The target was a transposase from Mesorhizobium.

Target sequence: MAHLQRENDEEFERSGADVEPRIEVVEACGEWFVRVVGDDQQDSRQFELESIALAYAEGQRRRLKLANIVRL

Starting minibinder sequence: SMTRKQELEKLLGIVADFVDRAIRRLRAAGDTGENRKAIATLKSALAELESRLAAVGEDDEAEMRRIKRMIKSLHRYAQDAIN

This is the structural model for those sequences.
């Protein structure tokens, strides 16, 4: 009975209303990818240099107000 | 340590994840001829790369370089398709 009523907000939420965005930095074959997971407007960017990928990831971290970057 | 082929498998995995997201975004954007064509291209290119990578021998450096170039091109194409 003391349960908070939240169904209306959650029922009509957009399809992406679930996970806080994460910024992932991953490397394969000398190619560096910065991925923003959970953000409708951001996706995957590719860089040839680690330093540039990290700078881009830091910019995204600040824009999204996130505490950290995930290095995979 | 990873072999060259294993590194390409990792690279393709990273790009395949992005291609899957791009396809979902294109479907959500609407059922247009342009979007259907882009989705078909993405699926076909990914399947071709998976097949080539599965078949390549560890000693075939020229084919591995071609596969890497194709993976990078696929990533750029997917980026362009959803912008």
């Amino acid at each position: 009975m003391a349960h908070l009523q939240r169904e209306n907000d959650e029922e009509f939420e957009r399809s992406g209303a679930d996970v806080e965005p994460r910024i992932e930095v991953v490397e394969a074959c000398g190619e560096w990818f910065v991925r923003v997971v959970g953000d409708d407007q951001q996706d995957s960017r590719q860089f040839e240099l680690e330093s540039i990928a990290l700078a881009y990831a830091e910019g995204q971290r600040r824009r999204l107000k996130l505490a950290n970057i995930v290095r995979l | 340590s990873m072999t060259r082929k294993q590194e390409l498998e990792k690279l393709l995995g990273i790009v395949a994840d992005f291609v899957d997201r791009a396809i979902r975004r294109l479907r959500a954007a609407g059922d247009t001829g342009e979007n259907r064509k882009a989705i078909a291209t993405l699926k076909s290119a990914l399947a071709e790369l998976e097949s080539r990578l599965a078949a390549v021998g560890e000693d075939d450096e020229a084919e591995m370089r071609r596969i890497k170039r194709m993976i990078k091109s696929l990533h750029r194409y997917a980026q362009d398709a959803i912008n």

Every structure and effect described here was computed by modelling the complex, and none was measured.

The first variant carried L11I. The binder's Leu11, in helix 1, lay against the target's Ala28, Cys29, Glu31 and Phe33. With isoleucine there, the design was predicted to bind far more weakly, and the start remained the running best. No reliable binding arrangement emerged. The two side chains are equal in size, so shape was probably the problem: isoleucine branches closer to the backbone.

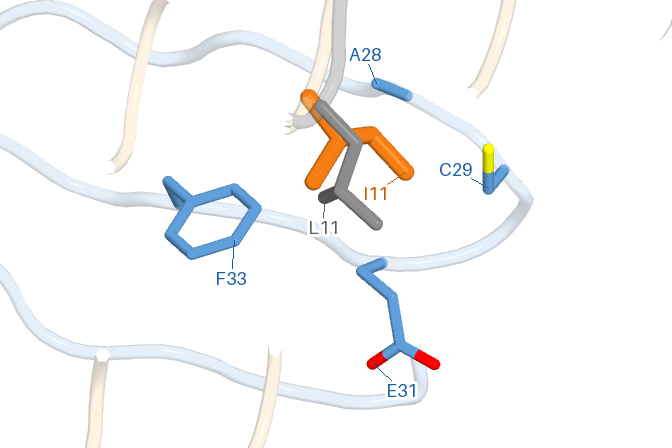
L11I laid onto the earlier pose, with the old side chain in gray, the new one in orange, and target residues Ala28, Cys29, Glu31 and Phe33 in blue. Only one of the repeated predictions is pictured each time, with dashes for its possible hydrogen bonds; the text goes by what most predictions agree on, which may be fewer bonds.

L11D+I14E changed the same leucine along with its helix neighbour Ile14, which touched the target's Val26 and Phe33. The modelled interface deteriorated sharply. The binder adopted a different pose, in which neither new residue kept a consistent contact. Burying two carboxylates against a largely nonpolar patch would probably have cost too much.

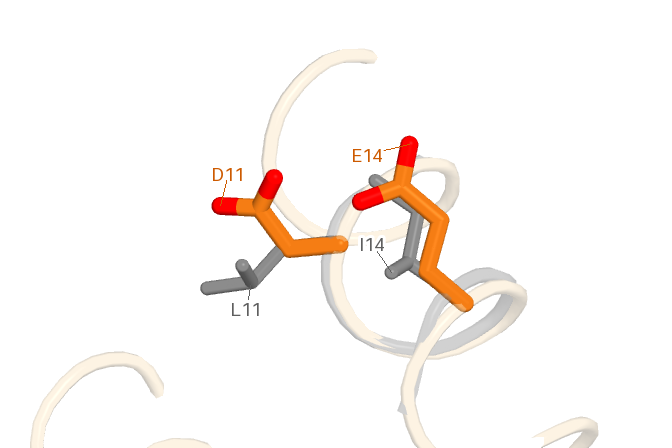
L11D+I14E, with the old binder laid onto the new pose.

In L8V+F18R, both mutations fell in helix 1, where Leu8 rested on the target's Cys29 and Phe18 on its Ser44. Predicted binding was much weaker, and the binder could not be placed with confidence. The shorter valine, the charge replacing an aromatic ring, or both could have been responsible.

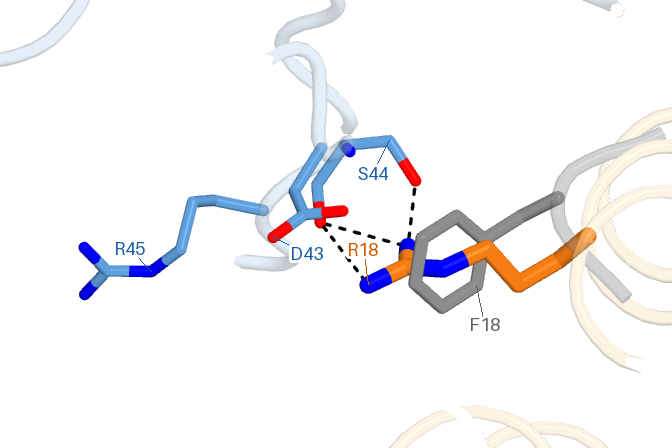
F18R, with target residues Asp43, Ser44 and Arg45.

L8W+F18Y altered those same two contacts with the target's Cys29 and Ser44. This variant was predicted to bind more weakly than the start. The binder's Trp8 and Tyr18 kept the partners of the residues they replaced, so the contacts did not explain the loss.

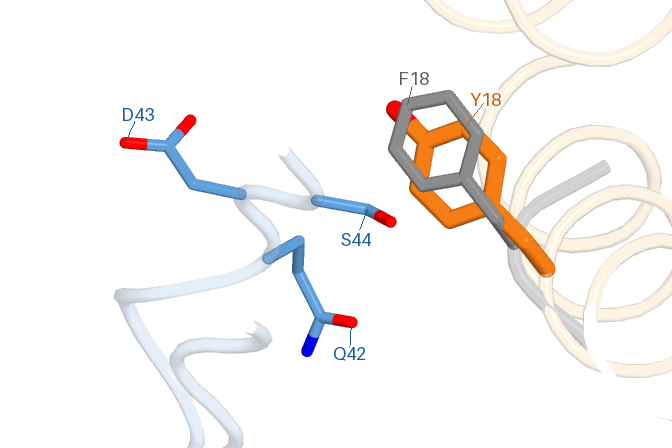
F18Y, with target residues Gln42, Asp43 and Ser44.

Further along helix 1, R21M replaced an arginine that leaned on the target's Val37. The modelled interface improved, and this variant became the running best. Met21 only grazed the target's Gln41 and Gln42. Elsewhere, the binder's Arg25 gained a hydrogen bond to the backbone of target Gln42, while its His75 lost contact with target Arg45. Since methionine touched so little, the benefit may have come from removing the arginine and letting this stretch of helix settle differently.

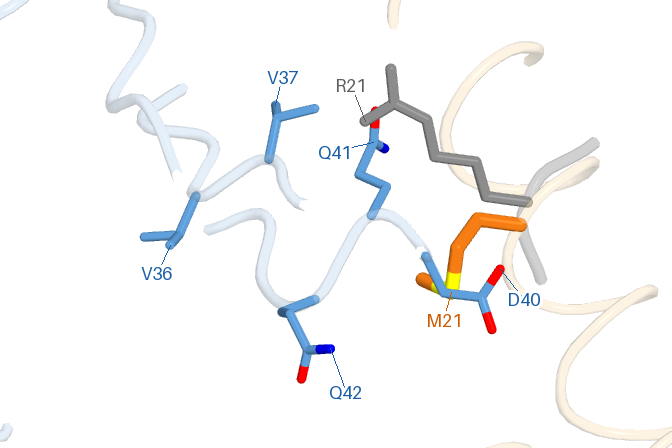
R21M, with target residues Val37, Asp40, Gln41 and Gln42.

On that background, L8S+M21Q changed the leucine on target Cys29 and the methionine beside target Gln41 and Gln42. The design was predicted to bind far more weakly, with no dependable pose. Losing the leucine's nonpolar contact was a plausible cause, although the glutamine's share could not be separated.

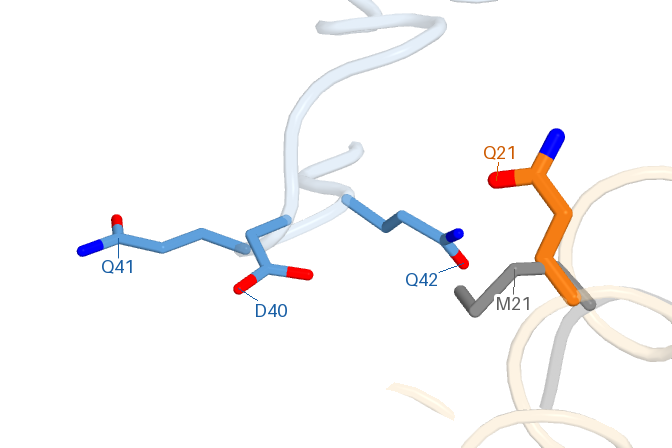
M21Q, with target residues Asp40, Gln41 and Gln42.

D17S+H75F involved two helices. Asp17, in helix 1, formed a salt bridge with the target's Arg35. His75, in helix 3, lay against the target's Phe33 and Ser44 and made a hydrogen bond to that serine. The modelled interface deteriorated. Ser17 now bonded to target Gln42, and the binder's Arg25 paired with target Asp43. Phe75 touched the target's Phe33, Ser44 and Gln46, but its ring could not supply the hydrogen bond. The new contacts apparently did not make up for what was lost.

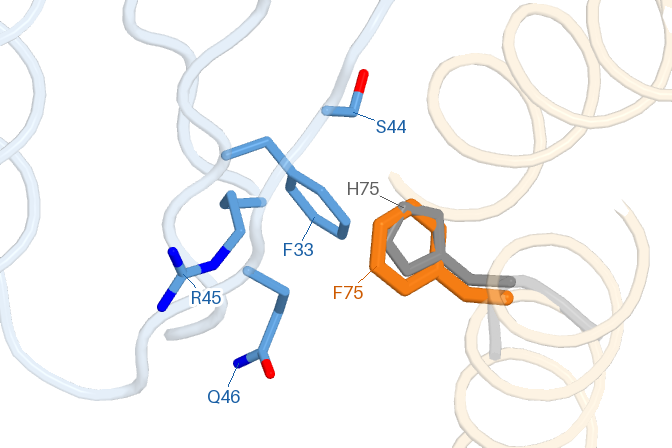
H75F, with target residues Phe33, Ser44, Arg45 and Gln46.

M21S+R25Q replaced the lightly engaged Met21 and the arginine that bonded to the backbone of target Gln42. This variant was predicted to bind more tightly and became the running best. Both new residues made hydrogen bonds to that backbone, while Ser21 also nestled against target Gln42 and Gln25 against target Gln41. The binder's Arg24 reached the backbone of target Asp40, its Phe18 added target Asp43, and its His75 regained target Arg45. Together, the smaller polar side chains may have let the helix fit this loop and strand more closely. The salt bridge from binder Asp17 to target Arg35 disappeared, suggesting that it was dispensable.

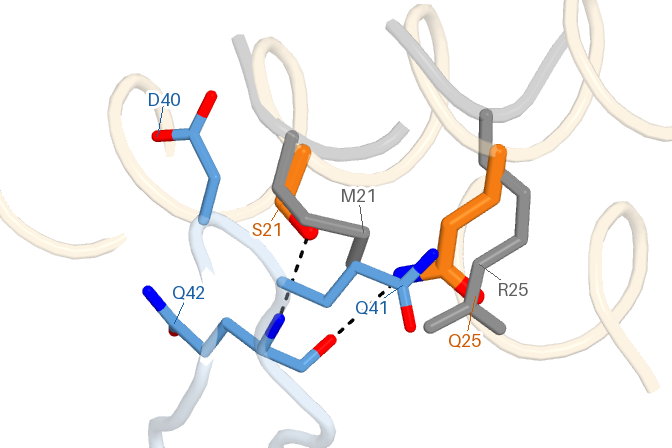
M21S+R25Q, with target residues Asp40, Gln41 and Gln42.

H75N changed only the histidine that covered the target's Phe33, Ser44 and Arg45 and bonded to Ser44. The modelled interface deteriorated greatly. Asn75 still touched Phe33 and made hydrogen bonds to Ser44, including its backbone, but no longer packed against Ser44 or Arg45. The binder's Glu7 and Arg24 also lost their backbone bonds to target Cys29 and Asp40. Hydrogen bonding alone, it seemed, could not replace the broad surface of the ring.

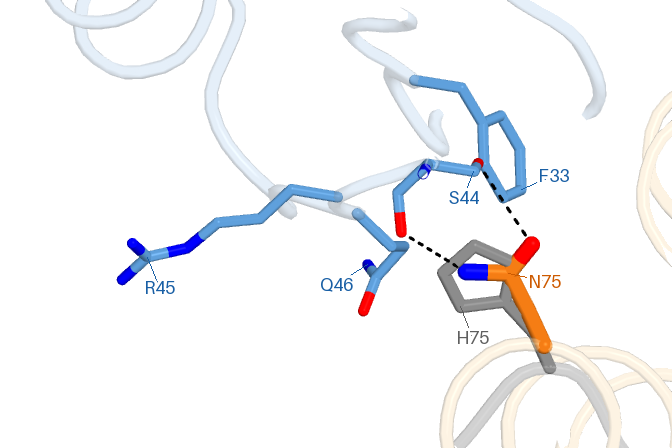
H75N, with target residues Phe33, Ser44, Arg45 and Gln46.

Next came I14E+R24K. The binder's Ile14 sat on target Val26 and Phe33, and its Arg24 bonded to the backbone of target Asp40. Much weaker binding was predicted, and no trustworthy pose was found. Lysine preserved the charge at position 24, so the likelier cause was glutamate facing nonpolar side chains, though that mutation was never tested alone.

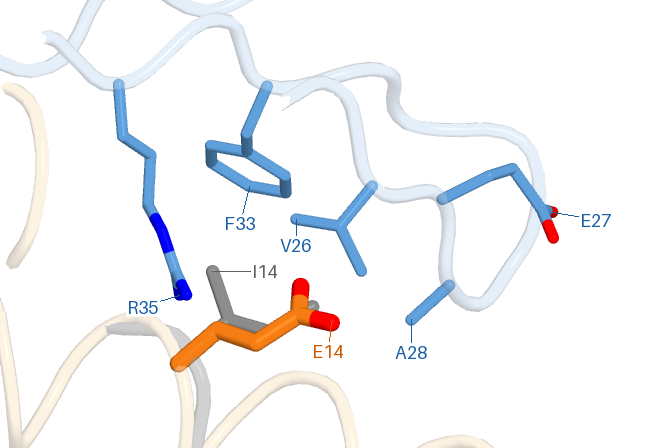
I14E laid onto the earlier pose, with target residues Val26, Ala28, Phe33 and Arg35.

S21N+K72Y altered the serine bonded to target Gln42 and a helix 3 lysine that formed salt bridges with target Glu31 and Glu48. The modelled interface deteriorated severely, leaving the binder's placement uncertain. Tyrosine could not offer those glutamates a positive charge, which may explain the loss, but asparagine might also have fitted poorly in the serine's place.

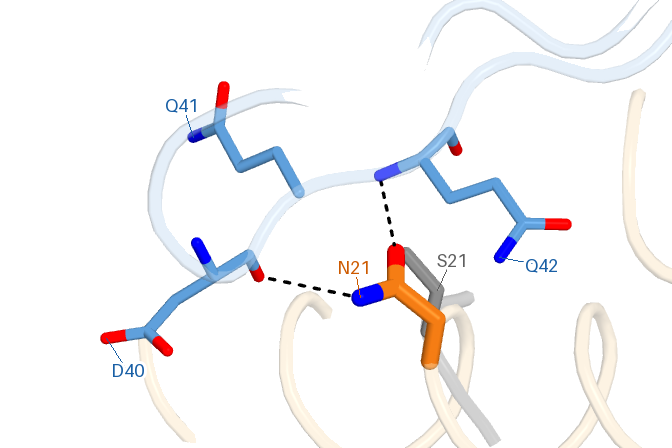
S21N, with target residues Asp40, Gln41 and Gln42.

In V15G+I82Q, the original Val15 of helix 1 touched the target's Phe33, whereas Ile82 of helix 3 had no regular partner on the target. The variant was predicted to bind far more weakly and gave no convincing complex. Glycine removes the side chain and tends to destabilize helices, making it the stronger suspect, although an indirect effect from position 82 remained possible.

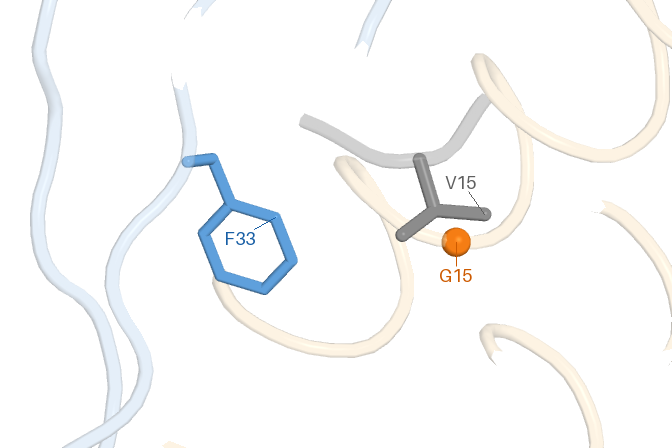
V15G, with target residue Phe33.

F18H+Q25S changed the phenylalanine spanning the target's Gln42, Asp43 and Ser44, and the glutamine engaging its Gln41 and Gln42. The modelled interface deteriorated by a wide margin. His18 reached only Ser44, Ser25 made no lasting contact, and the binder's Ser21 stopped packing against target Gln42. The shorter side chains probably loosened the hold on this whole segment. The salt bridge from binder Asp17 to target Arg35 returned without rescuing the design.

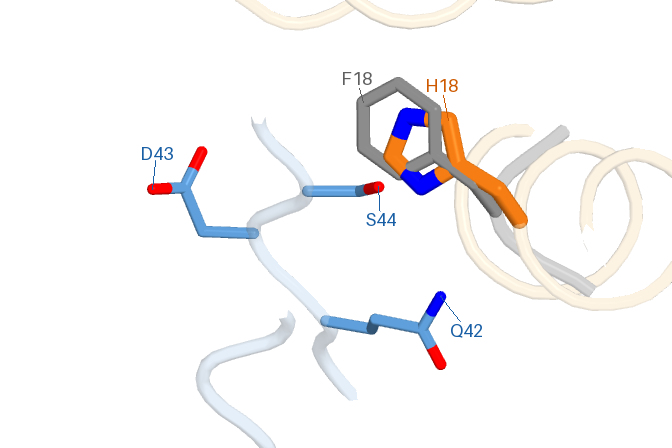
F18H, with target residues Gln42, Asp43 and Ser44.

R24Y+H75N replaced the arginine bonded to target Asp40 and the histidine lying over target Phe33, Ser44 and Arg45. Predicted binding was far weaker. Tyr24 rested against Asp40 without the hydrogen bond, and Asn75 made the same reduced contacts as before. The binder's Gln79 picked up target Asp43, while its Glu7 again released target Cys29. H75N had caused a large loss alone and was probably sufficient here, so little could be concluded about the tyrosine.

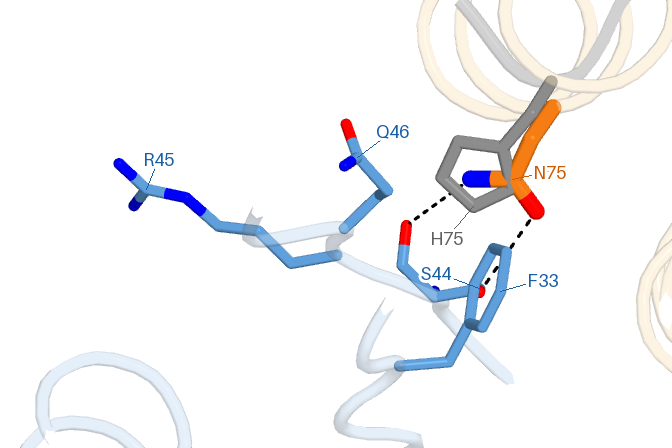
H75N within R24Y+H75N, with target residues Phe33, Ser44, Arg45 and Gln46.

L11M+E34A changed the leucine seated among the target's Ala28, Cys29, Glu31 and Phe33, plus a helix 2 glutamate with no stable target contact. The design was predicted to bind more tightly, and both mutations passed into the running best. Met11 kept the leucine's partners, and Ala34 stayed out of the interface, so the contacts offered no clear explanation. Flexible methionine may have filled the site better, or alanine may have steadied its helix.

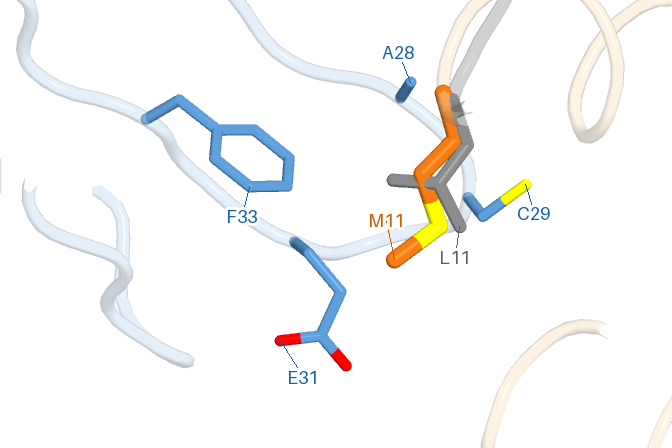
L11M, with target residues Ala28, Cys29, Glu31 and Phe33.

M11S+Q79M replaced that methionine, with its contacts from target Ala28 to Phe33, and a helix 3 glutamine bonded to the backbone of target Ser44. The modelled interface deteriorated steeply. Ser11 merely brushed the target's Ala28, Cys29 and Phe33, and Met79 skimmed Ser44 without a hydrogen bond. The binder's His75 gained a bond to target Gln46, but its Phe18, Ser21 and Arg24 all lost contacts. An underfilled site at position 11 and the missing backbone bond could both have contributed.

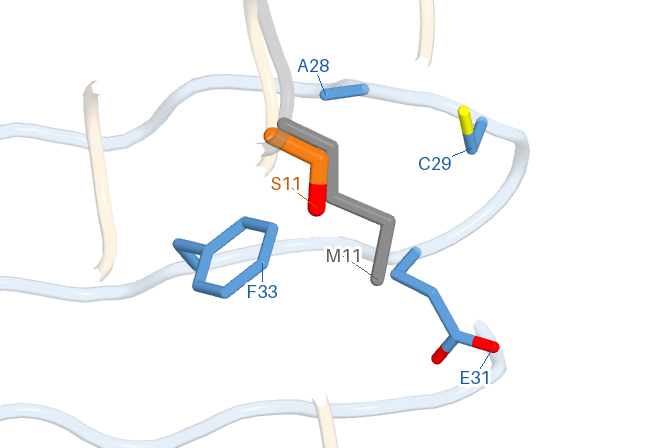
M11S, with target residues Ala28, Cys29, Glu31 and Phe33.

The best design overall carried L11M+R21S+R25Q+E34A relative to the start. It was predicted to bind far more tightly than the starting design, and its interface was modelled with confidence.

Final sequence: SMTRKQELEKMLGIVADFVDSAIRQLRAAGDTGANRKAIATLKSALAELESRLAAVGEDDEAEMRRIKRMIKSLHRYAQDAIN

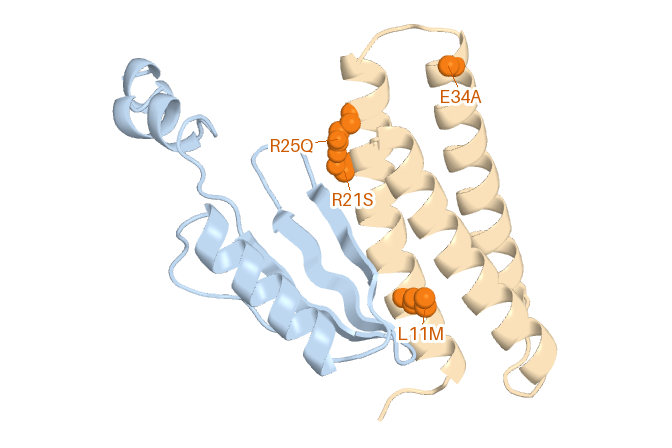
The final complex, with the target in pale blue, the binder in pale orange, and the side chains that differ from the start as orange spheres.

Against this target, the predictions favored a nonpolar face on helix 1, with Leu8, Met11, Ile14 and Val15 covering the target's Val26, Ala28, Cys29 and Phe33. Position 11 was sensitive to shape, accepting leucine or methionine but not isoleucine. Further along, they favored Phe18 across the target strand at Ser44, followed by Ser21, Arg24 and Gln25, which offered hydrogen bonds to the target backbone at Asp40 and Gln42.

On helix 3, the favored design kept Lys68 and Lys72 opposite the target's Glu31, with Lys72 also reaching its Glu48. The binder's His75 supplied both a ring and a hydrogen bond at target Ser44, and its Gln79 held that residue's backbone. The predictions argued clearly against asparagine at position 75. Less directly, because the mutations came in pairs, they argued against charged or very small residues on the nonpolar face, against replacing Phe18, and against giving up the charge of Lys72.